# Fitting a helical minibinder to bacterioferritin

The starting design is a 64-residue minibinder that lays two helices against bacterioferritin, a bacterial iron-storage protein. Any binding effect described here is a computational prediction, as is every structure; nothing has been measured.

Target sequence: MKAKEGVLDILNNVLVSELTAVHQYLLHAALCKHWGYNRLHEHFSHLAQEEVSHSSGLIDHILYLGGAPEIDHLDEVAAGKKVSDLLEADLAFERDDADVLRDGIAHCTKVGDFTTRHRLEEMIVDTEEHIDWFETQLCTIKQVGLERYLAEQIHSEKP

Starting design: MSSRDERREISREILRPALVKSAERFVEELVAVLRELDPGMSDEEARRKAEEFYREFLEILLSQ

Here is the predicted structure of the unmutated complex.
């Protein structure tokens, strides 16, 4: 299959973001495990697994369009000294990713690439779900305080 | 094997080494953060912890 104008560049820009997300969520999962917040560790691990799946799907589609996946470029990953720093950085990252996806969907519509648009639409659904989750965590922290929030993150629901 | 199945296999073969190649960057970044959080931690201890976390997560991620 042959890519339409600008589509491979969009896919590779999204791929850079998804690979960066894998490393950022792995870093945040490791920090949460180091601090003993096992519930958060598990959630960040699941987010990293999801981003690996997104990356794999993007590589597959780039190859389908006859392109070359750009796998050697990663953006800087965010790190912080406390959980609220991580959540804020992750929310900002996901919001930026959602903007990239929206721009890509609009371009795919303009050039008539509906199979690429469909894939980007599936990804933006997941991205919006992540944004909702991060916003909820930060809102909960504002309501109950960081220490009470973190106390619930040490264990699963059963002692 | 269909061309879709063959392409998916190639995609996983591309992704795996890409994640392994970037492992050194992850380890160095985690070492830096761990030492910032605990300045008394030696580089050797931070590296050992970072490599252990990376190894654990890589096994999980690539088993997908």
């Amino acid at each position: 299959m042959k890519a339409k104008e600008g589509v491979l560049d969009i896919l590779n820009n999204v791929l850079v973001s998804e690979l960066t997300a894998v490393h950022q969520y792995l870093l945040h999962a490791a920090l949460c495990k180091h601090w003993g917040y096992n519930r958060l560790h598990e959630h960040f691990s699941h987010l990293a697994q999801e981003e690996v799946s997104h990356s794999s799907g993007l590589i597959d589609h780039i190859l389908y369009l006859g392109g070359a996946p750009e796998i050697d470029h990663l953006d800087e990953v965010a790190a912080g000294k406390k959980v609220s720093d991580l959540l804020e950085a992750d929310l900002a990252f996901e919001r930026d990713d959602a903007d990239v996806l929206r721009d890509g969907i609009a371009h795919c519509t303009k050039v008539g690439d509906f199979t690429t648009r469909h894939r980007l639409e599936e990804m933006i659904v997941d991205t919006e779900e992540h944004i909702d989750w991060f916003e909820t965590q930060l809102c909960t922290i504002k309501q109950v305080g960081l220490e009470r929030y973190l106390a619930e993150q040490i264990h699963s629901e059963k002692p | 094997m269909s061309s879709r199945d063959e392409r998916r296999e190639i995609s996983r073969e591309i992704l795996r080494p890409a994640l392994v190649k970037s492992a050194e960057r992850f380890v160095e970044e985690l070492v830096a953060v761990l030492r910032e959080l605990d300045p008394g931690m030696s580089d050797e201890e931070a590296r050992r912890k970072a490599e252990e976390f990376y190894r654990e997560f890589l096994e999980i991620l690539l088993s997908q």

Helix 1 makes most of the contacts. At one end, binder R7 forms a salt bridge with target D60, while binder I10, I14 and L15 cover a patch around target I59 and L63. Farther along, binder F26 and L30 meet target L27, and binder L34 and L37 reach target H34 and W35. Helix 2 adds F53 and F57 near target A30.

Edit positions always refer to the binder. Each design is built from and compared with the reference, meaning the best design up to that point.

## Along both helices

The first design changes L to F at position 15, E to V at position 29 and F to T at position 57. What these edits produce is much weaker predicted binding. Binder F15 touches more of the target than leucine does, and position 29 stays marginal. Binder T57, however, keeps only target L26, giving up A29, A30 and H41. Losing that aromatic surface is a plausible cause, though the edits cannot be separated.

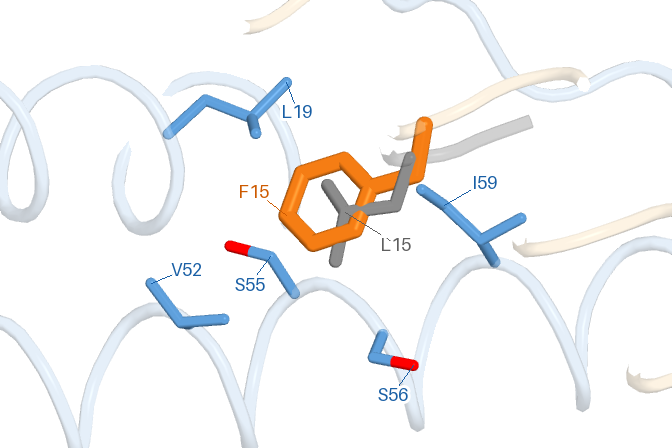
L to F at position 15 beside target L19, V52, S55, S56 and I59, with the old side chain gray, the new one orange and target residues blue. These views use one predicted model apiece and draw its polar contacts as dashes; some don't hold up in repeat predictions, and the text doesn't count them.

Looking at E to R at position 29, L to V at position 37 and F to V at position 53, the computed binding verdict is favorable. Where glutamate only grazes target V77, binder R29 hydrogen-bonds to its backbone and lies against both it and target L27. Arginine's long stem and donor-rich tip may suit this mix of greasy side chains and exposed backbone. Binder V37 keeps target W35 but leaves K81, and binder V53 keeps target A30 while trading K33 for L26. Binder D38 also gains a hydrogen bond to target H34. All three edits carry forward into the new reference.

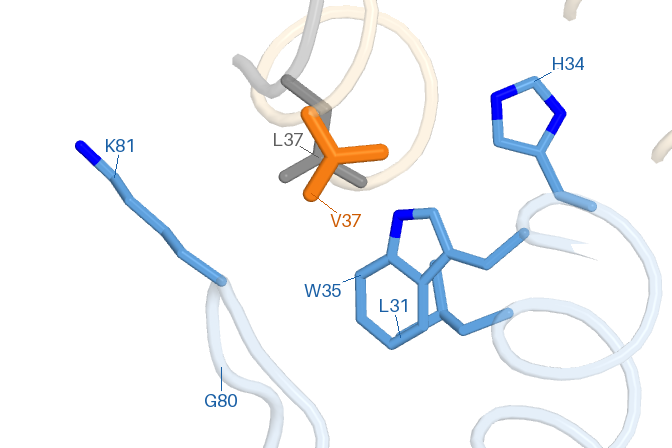
L to V at position 37, with target L31, H34, W35 and K81.

Changing R to D at position 7 and V to A at position 37 compromises predicted affinity. Binder R7 pairs with target D60 and rests against L63 and Y64, whereas aspartate puts a negative charge beside that same acid. Binder A37 also falls nearly out of reach of target W35. Repulsion and lost packing probably both contribute.

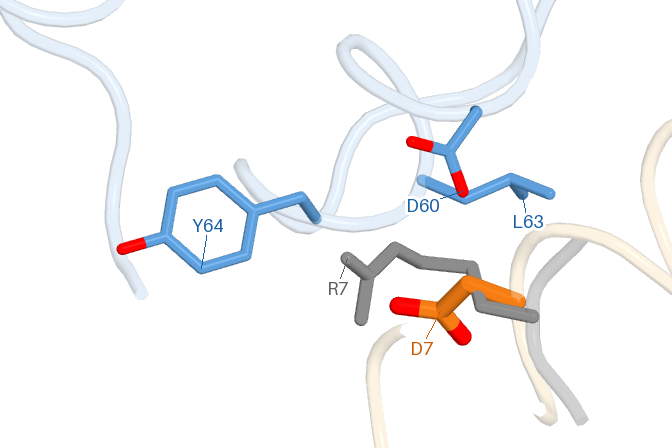
R to D at position 7, with target D60, L63 and Y64.

R to M at position 25 with F to L at position 57 yields a binder expected to grip less firmly than the reference. Binder M25 exchanges a salt bridge with target E76 for contact with H23. Binder F57, which in this reference spans target V22, L26 and V52, gives way to a leucine touching only L26. Hydrophobicity alone may be insufficient there without the ring's reach.

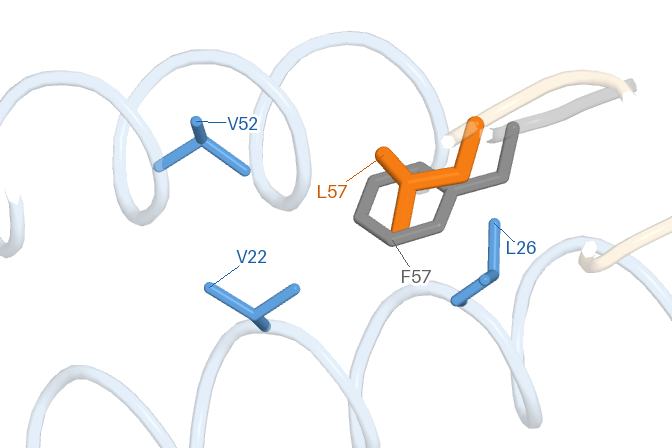
F to L at position 57, with target V22, L26 and V52.

Next come S to R at position 11 and E to N at position 36. What they produce is much weaker modelled binding. Binder R11 gains a salt bridge to target D60, but binder R7 loses its own, and binder I14 and L15 each shed some packing. This suggests that a long side chain at 11 disturbs its neighbours. At the other end, binder N36 gives up the salt bridge to target K81.

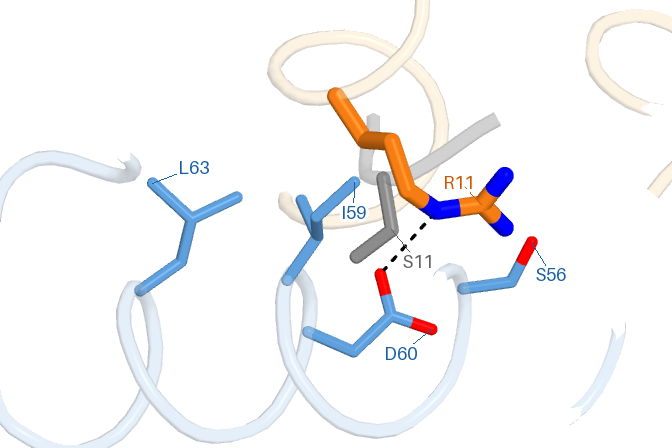
S to R at position 11, with target S56, I59, D60 and L63.

## Around target H23 and L26

For Y to M at position 54 and L to T at position 61, the predicted verdict is unfavorable. Binder Y54 hydrogen-bonds to target H23 and leans on H23 and L26; methionine retains only the L26 contact. Binder T61 still touches target V52 and adds a hydrogen bond to Q49, so the missing tyrosine looks the likelier cost.

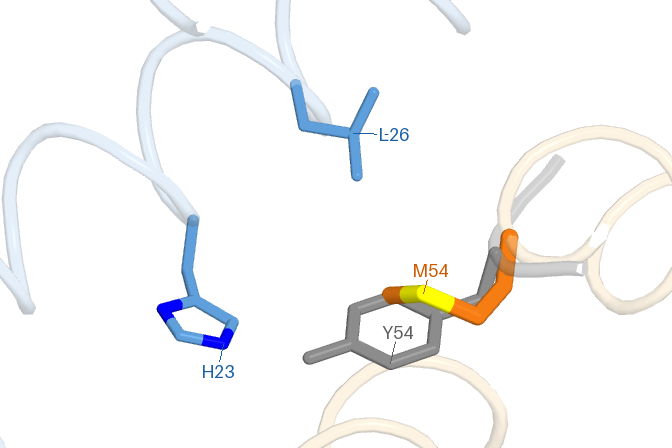
Y to M at position 54, with target H23 and L26.

Combining L to V at position 19, F to M at position 26 and I to Q at position 60 lowers computed affinity. Position 19 is peripheral either way. Binder M26 keeps target H23 and reaches V77, but abandons L26 and L27, the leucines that phenylalanine covers. A new hydrogen bond from binder Q60 to target Q49 apparently does not compensate.

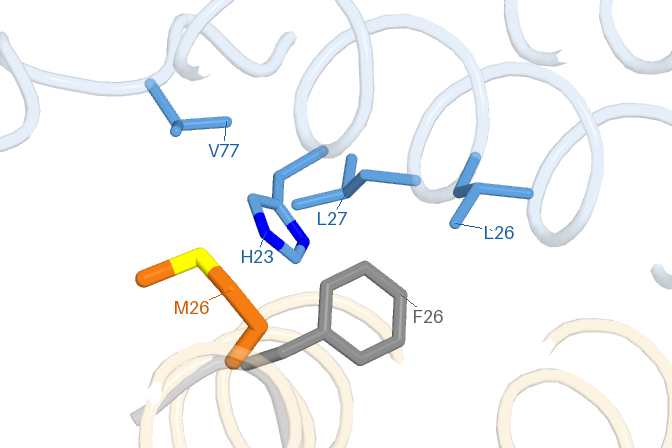
F to M at position 26, with target H23, L26, L27 and V77.

L to H at position 19, L to T at position 34 and I to L at position 60 yield a binder predicted to hold far less firmly. Binder H19 gains contact with target V22, and binder L60 with target Q49, but the shorter T34 only skims target H34. Binder F57 also loses target V22. The histidine may intrude on a hydrophobic spot while the threonine loosens the helix end.

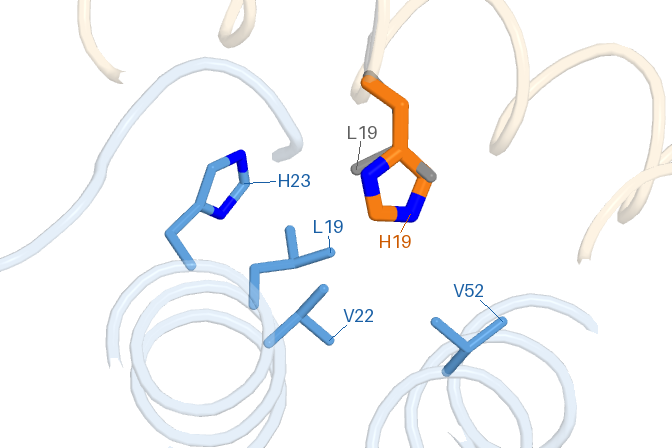
L to H at binder position 19, with target L19, V22, H23 and V52.

## Helix 1 and the patch around target I59

What S to A at position 11 and V to A at position 33 produce is tighter predicted binding. Binder A11 loses serine's hydrogen bond to the backbone of target D60 but stays against I59 and D60. Binder A33 keeps target L31 and trades A79 for L27. Binder R25, L30 and V37 pick up target L74, L27 and K81 respectively, although the salt bridge from binder E36 goes. Alanine favors helices, and its small size may let this one settle better. This design becomes the reference.

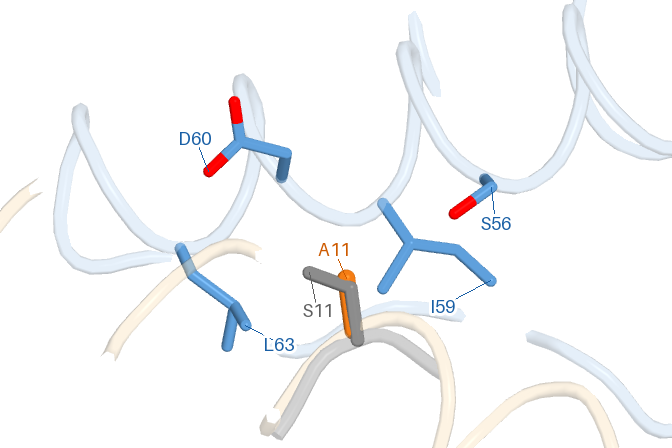
S to A at position 11, with target S56, I59, D60 and L63.

Looking at A to I at position 11 and F to I at position 57, the modelled verdict is strongly unfavorable. Binder I11 adds contact with target S56, but binder R7 loses target L63, Y64 and its hydrogen bond to the D60 backbone. Bulk at 11 again seems to displace it. Meanwhile, binder I57 gains target H23 but lets go of V22 and V52.

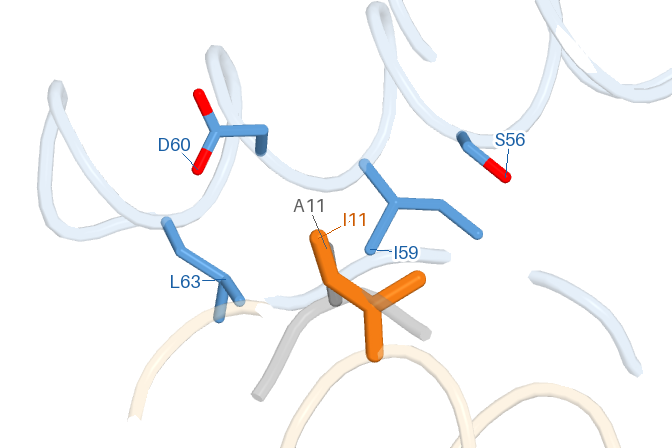
A to I at position 11, with target S56, I59, D60 and L63.

Changing E to R at position 9 and A to I at position 18 leaves predicted affinity about the same. Neither residue at 9 makes lasting contact with the target. Binder A18 sits against target I71, whereas isoleucine just brushes target L19 and I59, and binder I14 loses target I71 too. That contact may be dispensable. The reference stands.

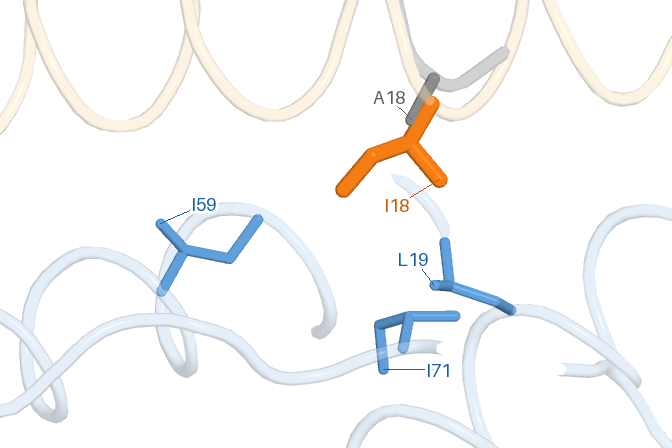
A to I at position 18, with target L19, I59 and I71.

R to K at position 7 with I to L at position 14 gives a binder expected to grip less firmly. Binder K7 keeps the charge but hardly engages target D60, L63 or Y64, and binder L14 holds target L63 while losing I59 and I71. Binder R4 takes up a salt bridge with target D60, so shape appears to matter here beyond charge pairing.

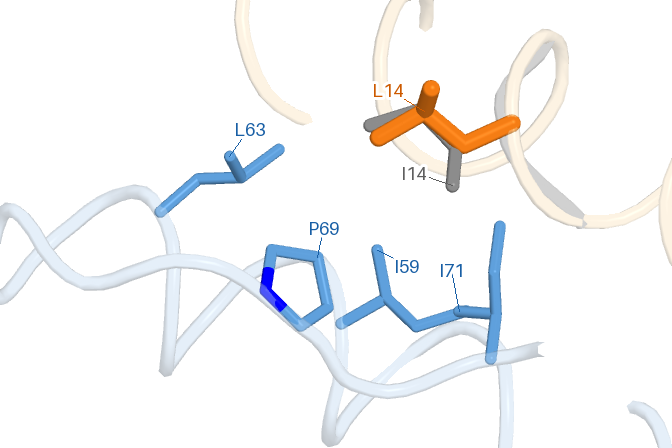
I to L at position 14, with target I59, L63, P69 and I71.

## From target L27 to H34

What R to E at position 25, L to I at position 30 and L to V at position 34 produce is far weaker computed binding. Binder E25 loses arginine's packing and backbone hydrogen bond with target L74. Binder I30 keeps target L27 but not A30, while binder V34 still meets target H34. Beyond the lost contacts, two beta-branched residues may make the helix less stable.

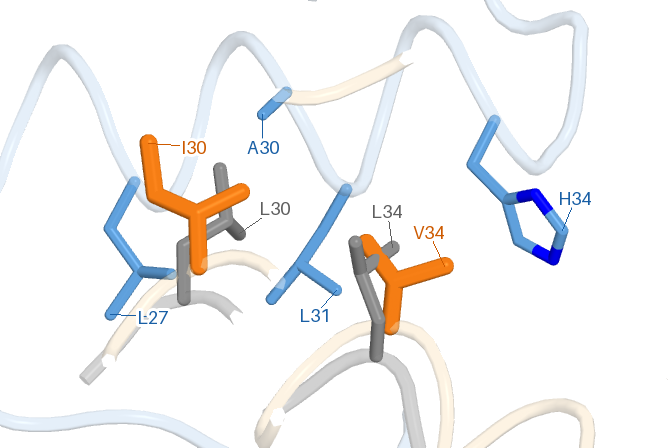
L to I at position 30 and L to V at position 34, with target L27, A30, L31 and H34.

For L to E at position 19, L to F at position 30 and L to I at position 61, the predicted verdict is sharply unfavorable. Binder F30 adds target L31, and binder I61 engages target Q49 and V52. Binder E19 loses leucine's faint contacts, and the distant R7 loosens on target D60. The local contacts do not readily explain so large a drop.

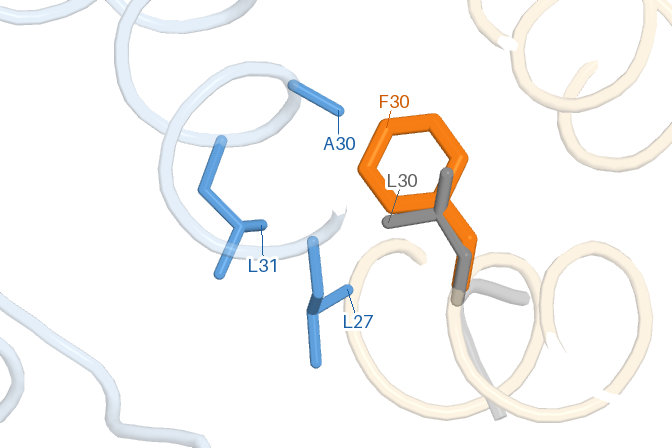
L to F at position 30, with target L27, A30 and L31.

## Helix 2 near target K33 and Q49

Changing R to Q at position 12, E to K at position 56 and L to N at position 61 has little effect on predicted affinity. All three original residues touch the target only lightly. Binder Q12 now hydrogen-bonds to target S56, binder N61 bonds to target Q49 and rests on V52, and binder K56 loses a glancing contact with target K33. The new bonds may do little more than replace bonds to water. None of these edits is kept.

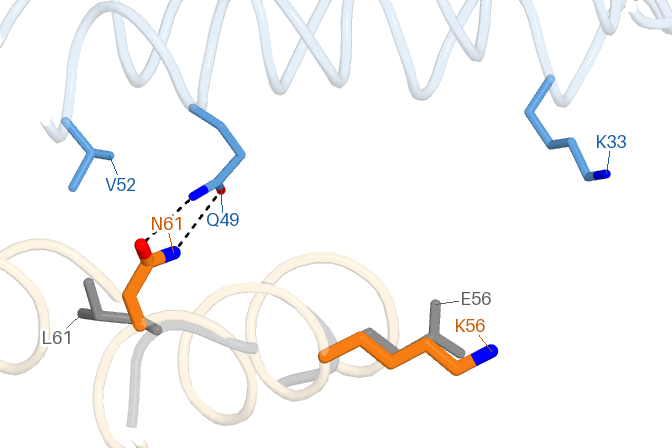
L to N at position 61 and E to K at position 56, with target K33, Q49 and V52.

I to L at position 10, again with E to K at position 56 and L to N at position 61, yields a binder modelled to grip about as firmly as the reference. Binder L10 covers target L63 as isoleucine does, and the other two edits repeat their contact changes. These positions seem tolerant, and the reference is unchanged.

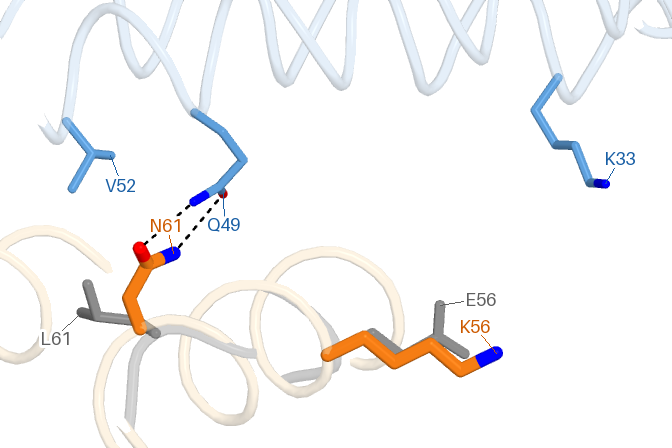
L to N at position 61 and E to K at position 56 in this design, with target K33, Q49 and V52.

## The whole interface

The best design overall comes from S to A at position 11 and V to A at position 33, on top of E to R at position 29, L to V at position 37 and F to V at position 53. It is predicted to bind far better than the start, and its interface is modelled with confidence.

Final design: MSSRDERREIAREILRPALVKSAERFVERLVAALREVDPGMSDEEARRKAEEVYREFLEILLSQ

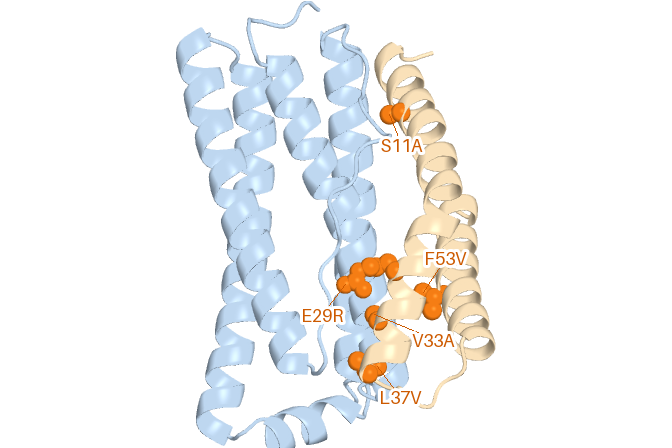
The final complex, with the target pale blue, the binder pale orange and side chains that differ from the start as orange spheres.

Since every design combines edits, preferences at single positions are inferences. The predictions favor a hydrophobic strip edged with arginines: binder R7 at target D60, and binder R25 and R29 at the backbone of target L74 and V77. In the middle they favor aromatic binder residues F26, Y54 and F57 around target H23 and L26, supported by binder I14, L30 and L34. Small side chains suit positions 11 and 33, and valine appears sufficient at 37 and 53, while positions 9, 10, 12, 18, 56 and 61 accept some variation.

The predictions argue against bulk at 11, acids at 7 or 25, trimming the central aromatics, and beta-branched residues at 30 or 34. Replacing binder L19 also calls for caution, since every design that does so fares worse. Extra hydrogen bonds at the rim do not appear to make up for lost packing in the centre.